# Fitting a nanobody to a bacterial oxidase-domain protein

How does a binder grip a surface where oily side chains lie among charges and backbone groups that water solvates well? That is the problem posed by this site on a bacterial pyridoxamine 5'-phosphate oxidase N-terminal domain-containing protein. All structures and binding effects here are predicted by computation, and none is measured.

The target: MDDRIVDFLSNNHLLSLATSKENIPHACNCYYVYDRTQHFLIFSSDPKTNHANHFLYNPHVSVTISKDNIDYKKIQGVQLSAVVHLIQKDLEKYTEIYLNKFPFAKNMPLYLWFLEIISVKMTDNNLGLGNKINWQKT

The starting nanobody: DVQLQESGGGLVQAGGSLRLSCAASGSIDDIVVWGWWRQAPGKEREFVARIDSDGDIALADSVKGRFTISIDSAENTLALQMNRLKPEDTAVYYCFAIRRLGYWGQGTQVTVSS

This is the structural model for those sequences.
Amino acid sequence: MDDRIVDFLSNNHLLSLATSKENIPHACNCYYVYDRTQHFLIFSSDPKTNHANHFLYNPHVSVTISKDNIDYKKIQGVQLSAVVHLIQKDLEKYTEIYLNKFPFAKNMPLYLWFLEIISVKMTDNNLGLGNKINWQKT
Amino acid sequence: DVQLQESGGGLVQAGGSLRLSCAASGSIDDIVVWGWWRQAPGKEREFVARIDSDGDIALADSVKGRFTISIDSAENTLALQMNRLKPEDTAVYYCFAIRRLGYWGQGTQVTVSS
């Protein structure tokens, strides 16, 4: 994965998540942690939420991450295709990783999920207006 | 840790019924979602039904009106009553549970003959 994508994912903390069930979409915002080693995103969501219920029907999701900046010369953002996975092991390790970034969540119940990144399109106008960087999992 | 064991699969003629059971053991007190997936040969896993800790039920549209999901709290078992079975329902049925981790059973085969 291109270092510019890795750095962008590492330096941000809020994603917009698009889920679907039988062609009915839903969107939500989630705080996330990027794992540079395995290239996945970790977020927390209660399994009883509408978007988590969508994961049961369809684990294929889309994600956007962007900065809130109206200066078109500074626009940076990524569009991701991903697959949602529930964590099946190493709960204490991933809980610590999440809470190190988001200490305010220490008193909240955490239900951690992985986003396996399938493809990325990054826009970075600092590299030239309309410049795109693409990555695809092989 | 949660252990899940499915039972009740088998061969049945179209129009028939089966009842699947999933016994849960271990650290089961905080299970938030209990449910069933199924997987036919050469296909992706398909959601069938789930019940959550508030008693709310969700079913896939392909099984609504035919399948019923329930919990026996005294026996720590999840049940799937499958009525008016069709050849399309032929699959391995997996019990799953979500606590702080996700857990799957080994699966039980359901075969519906025409």

Numbering runs sequentially along each chain, without an antibody scheme. Each round mutates the running best, initially this nanobody, and is compared with it.

## CDR2 and the target's lysine

What happens with D52E, D54E and R99H? The binder's D52 rests against target K48, D54 forms a salt bridge with that lysine, and R99 grazes target Y111. The combination is computed to be unfavorable. Those contacts survive, but binder S53 loses its hydrogen bond to K48 and binder R50 leaves target L56. The longer acids may displace their neighbors.

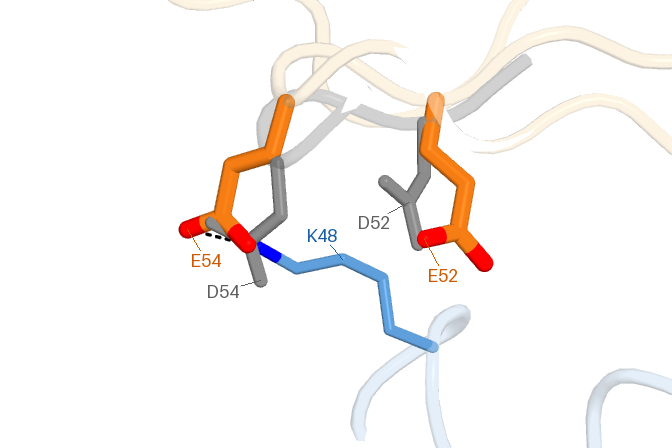
D52E and D54E beside target K48, with old side chains gray, new ones orange and target residues blue. Dashes in these pictures mark polar contacts in a single prediction; a bond that most other predictions lack is treated as absent in the text.

How about R50Q with L101A? Binder R50 hydrogen-bonds to target N53 and touches L56, while binder L101 lies against target I87, Q88 and L91. This pair is computed to be strongly unfavorable, and no reliable binding geometry emerges. Shortening both side chains may loosen separate anchors at once.

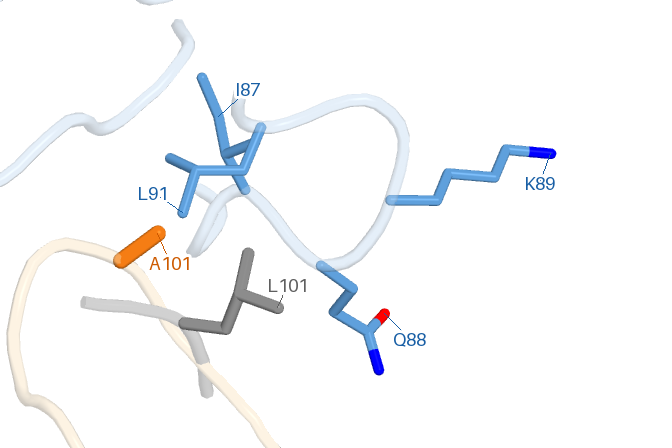
L101A with target I87, Q88, K89 and L91.

## CDR3 along the target's loop

Is there room for A58I and G102N? Binder A58 brushes target Y57, and binder G102 makes a backbone-to-backbone hydrogen bond with target I87. The change is computed to be highly unfavorable, leaving the pose uncertain. Such close backbone pairing may need glycine's small size, though the isoleucine could also be responsible.

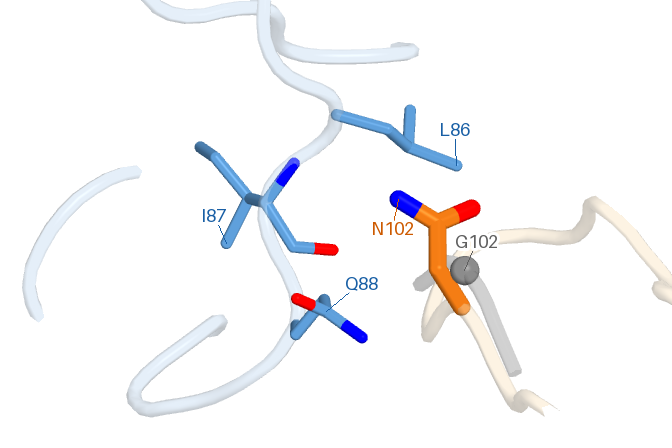
G102N laid onto the earlier pose, near target L86, I87 and Q88.

What if A58I comes with L101Y and G102S? These replace the light touch on target Y57, the packing around target L91 and the glycine paired with target I87. Again the result is computed to be very unfavorable, with no dependable pose. Crowding is plausible, since every new residue is larger.

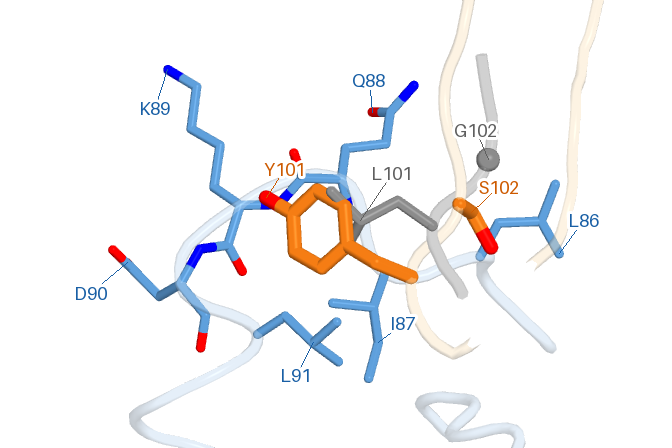
L101Y and G102S beside target residues L86 through L91.

Where do R99K and L101M lead? Binder R99 only skims target Y111, whereas L101 sits on target I87, Q88 and L91. Together they are computed to be favorable, and both enter the running best. K99 stays peripheral, while M101 keeps the leucine's partners and adds target K89. Flexible methionine may follow this surface more easily, but neither mutation is tested alone.

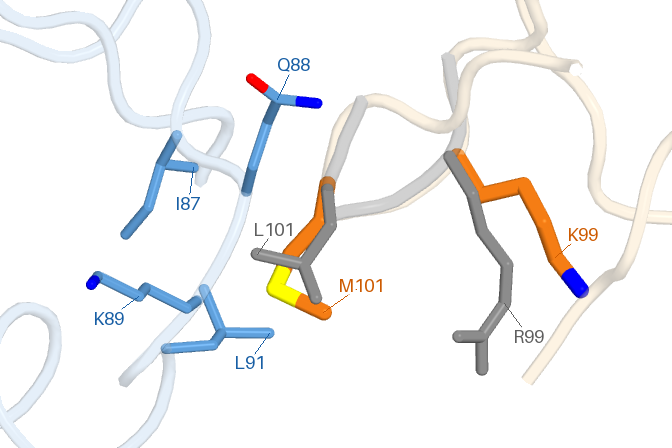
L101M and R99K, with target I87, Q88, K89 and L91.

## Around the target's proline

What do V33I and S53V do? Binder V33 leans on target P47, and binder S53 hydrogen-bonds to target K48. They are computed to be unfavorable. I33 only grazes P47 and K48, while V53 touches the lysine but has no hydroxyl to bond with it. Extra hydrocarbon apparently fails to repay the lost contacts.

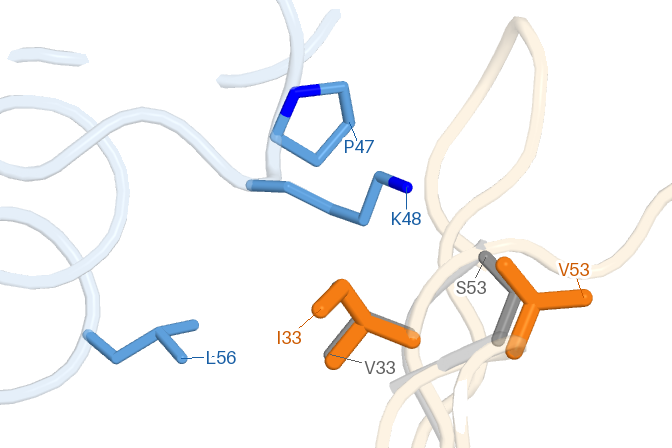
V33I and S53V near target P47, K48 and L56.

And V33P with I98L? Both original binder residues touch target P47, and I98 also meets target L86. This pairing is computed to be severely unfavorable and cannot be placed with confidence. Proline may distort CDR1, or leucine's different branching may spoil the fit.

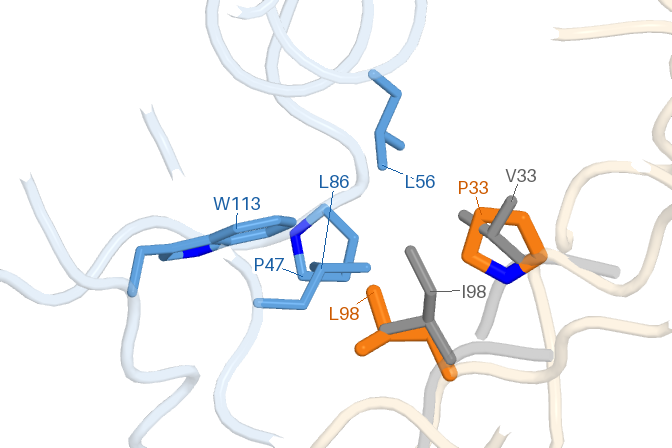
I98L and V33P with target P47, L56, L86 and W113.

## The target's helix and its neighbors

What follows from D52G, A58T and F96L? Binder D52 contacts target K48, A58 just reaches target Y57, and F96 covers target L56. The set is computed to be favorable and joins the running best. G52 has no steady partner, T58 hydrogen-bonds to target N53 and packs against it and Y57, and L96 meets target L86.

Elsewhere, binder A60 gains target Y57, binder D61 takes over from L59 in backbone bonding to that tyrosine, and binder I98 reaches target L56. Binder F47 leaves L56, and D54 loses its salt bridge. The nanobody seems to settle differently, perhaps helped by threonine's hydroxyl and methyl, though the credit cannot be divided.

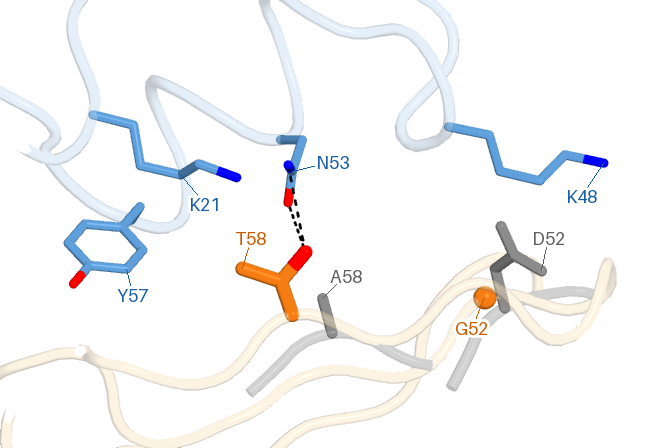
A58T and D52G with target K21, K48, N53 and Y57.

How does the site take V32Y, K99F and G102Y? Binder V32 nestles against target P47, K48 and Y111, K99 brushes Y111, and G102 pairs with target I87. These aromatics are computed to be strongly unfavorable, with no trustworthy pose. The rings may need more space than is available.

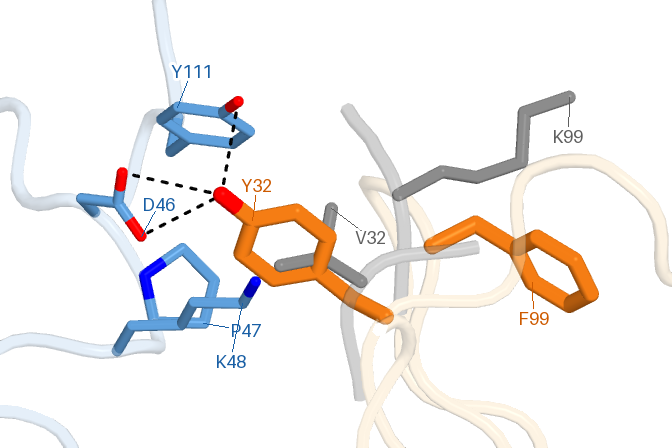
V32Y and K99F near target D46, P47, K48 and Y111.

What about T58A, K99D and M101L? Binder T58 holds target N53 and Y57, K99 skims target Y111, and M101 spans target I87, Q88, K89 and L91. The effect is computed to be very unfavorable. A58 merely grazes target K21, and binder V32 and S53 lose their hold on target K48. D99 stays marginal, and L101 keeps methionine's partners, so reaching K89 does not require methionine. Losing threonine is a likely cause, although the charge reversal may contribute.

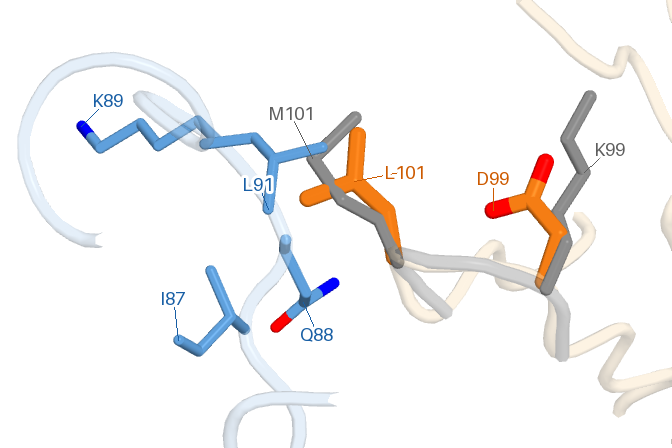
M101L and K99D, with target I87, Q88, K89 and L91.

## The hydrophobic patch and its rim

How much do D54N and I98V matter? Binder D54 now hardly meets target K48, while I98 touches target P47, L56, L86 and W113. The pair is computed to be highly unfavorable. N54 rests on K48, but V98 loses L56 and W113. Valine, a carbon shorter, probably underfills this patch.

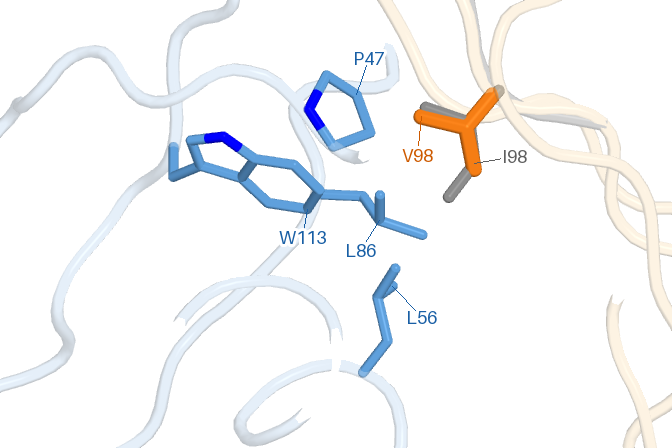
I98V among target P47, L56, L86 and W113.

What comes of L96F, R100P and G102L? Binder L96 contacts target L86, R100 lies on target L91, and G102 bonds to target I87. Their replacement is computed to be severely unfavorable, and the binding mode is unresolved. Proline and the loss of glycine could both reshape CDR3.

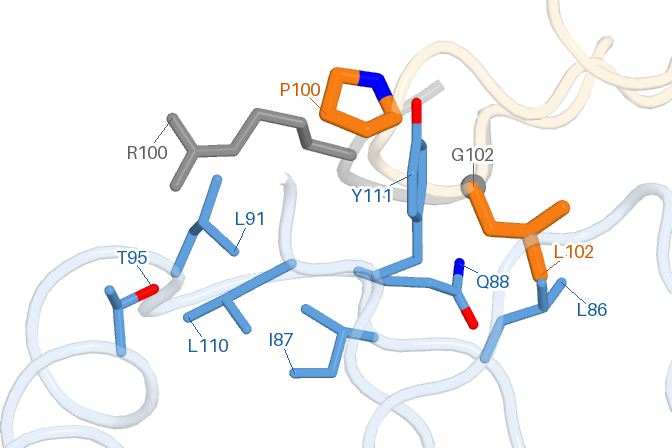
G102L and R100P laid onto the earlier pose, near target L86, I87, L91 and Y111.

Next, how do S53D, K99L and M101R fare? Binder S53 bonds to target K48, K99 grazes target Y111, and M101 covers the loop leading to target L91. They are computed to be strongly unfavorable, without a credible pose. Arginine may be ill suited beside target I87, L91 and the positive K89, but its role is not isolated.

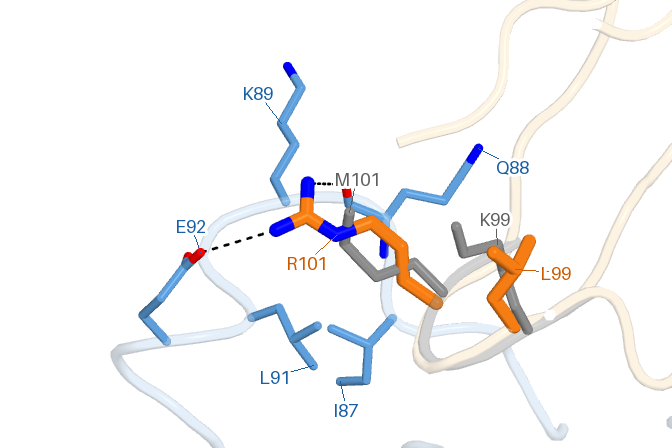
M101R and K99L, with target I87, Q88, K89, L91 and E92.

## Hydrogen bonds across the interface

What changes with R50N, S53F and M101F? Binder R50 and S53 hydrogen-bond to target N53 and K48 respectively, and M101 lies along target I87, Q88, K89 and L91. The trio is computed to be very unfavorable. Both bonds vanish: N50 skims target L56, and F53 simply rests on K48. F101 retains only L91, and binder G102 unpairs from I87, suggesting that the rigid ring pries the loop away. Binder V33 gains L56, while binder A60 loses target Y57.

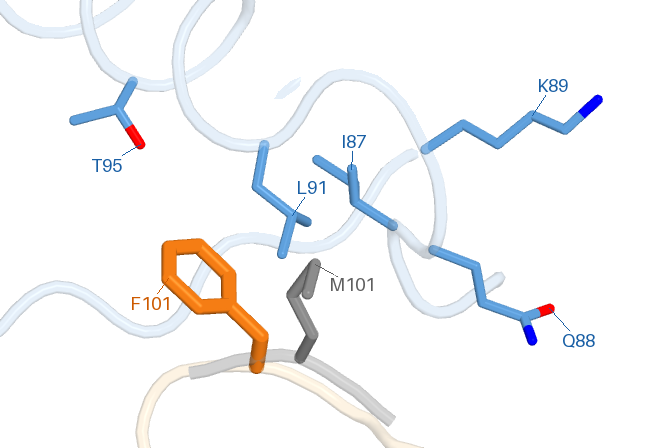
M101F beside target I87, Q88, K89, L91 and T95.

What of D54L with I98P? Binder D54 sits at the fringe of target K48, and I98 fills the patch around target L86. This round is computed to be highly unfavorable and yields no convincing pose. Proline probably cannot match isoleucine's reach, and it also constrains the backbone.

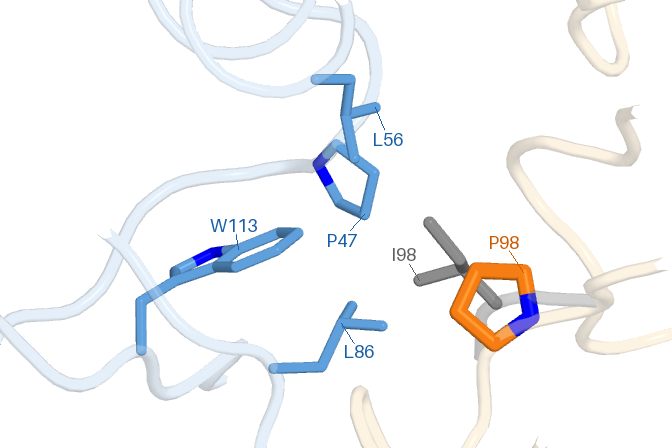
I98P laid onto the earlier pose, among target P47, L56, L86 and W113.

How do S53G and D54T play out? Binder S53 hydrogen-bonds to target K48, which D54 scarcely touches. The outcome is computed to be unfavorable. Neither replacement holds a steady contact, binder V33 leaves target P47, and binder T58 loses its bond to target N53 and its packing on Y57. The serine's bond may help position the rest of CDR2.

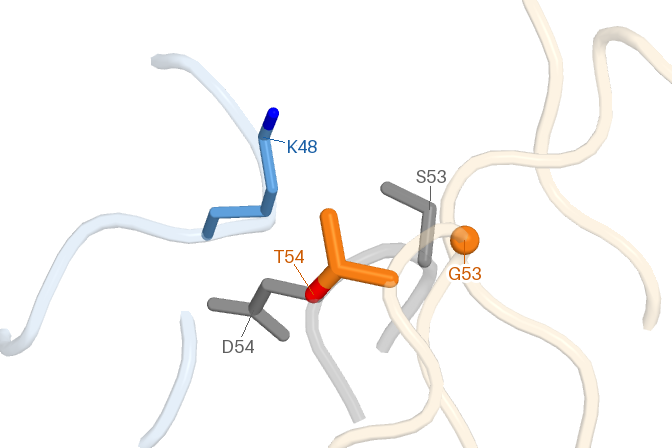
S53G and D54T near target K48.

And R50T, L59D and G102L? Binder R50 bonds to target N53, L59 brushes target Y57, and G102 pairs with target I87. The combination is computed to be severely unfavorable, with no settled pose. Every design replacing G102 shares that fate, which implicates the glycine, although it never changes alone.

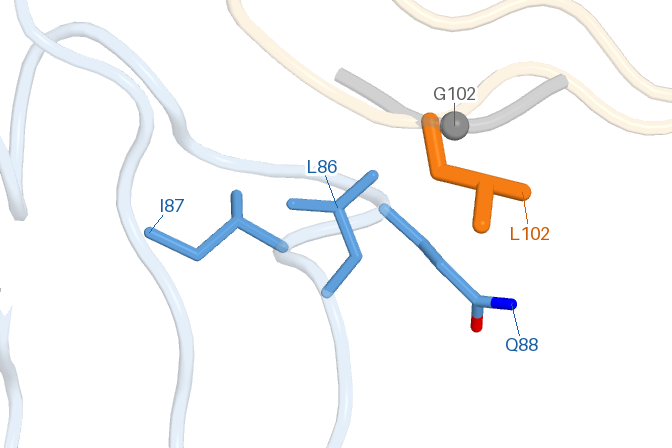
G102L beside target L86, I87 and Q88.

## What this target asks of a binder

The best design carries D52G, A58T, F96L, R99K and L101M. It is computed to be far more favorable than the start, with a confidently predicted interface.

Its sequence: DVQLQESGGGLVQAGGSLRLSCAASGSIDDIVVWGWWRQAPGKEREFVARIGSDGDITLADSVKGRFTISIDSAENTLALQMNRLKPEDTAVYYCLAIKRMGYWGQGTQVTVSS

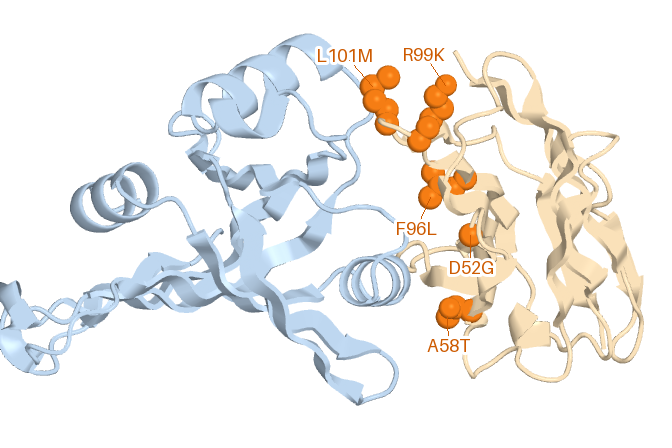
The final complex, with the target pale blue, the binder pale orange and mutated side chains as orange spheres.

The predictions favor fitted aliphatic side chains on the binder: I98 in the patch of target P47, L56, L86 and W113, L96 beside L86, V32 and V33 at P47, and M101 along the loop to L91. Around these they favor hydrogen bonds, from binder R50 and T58 to target N53, from binder S53 to target K48, and between the backbones of binder G102 and target I87. The salt bridge from binder D54 appears dispensable.

With the caution that mutations always come in groups, the predictions disfavor any side chain at binder position 102, shortening or rebranching I98, aromatic or charged residues at 101, prolines in the contacting loops, and giving up the hydroxyls of binder S53 and T58.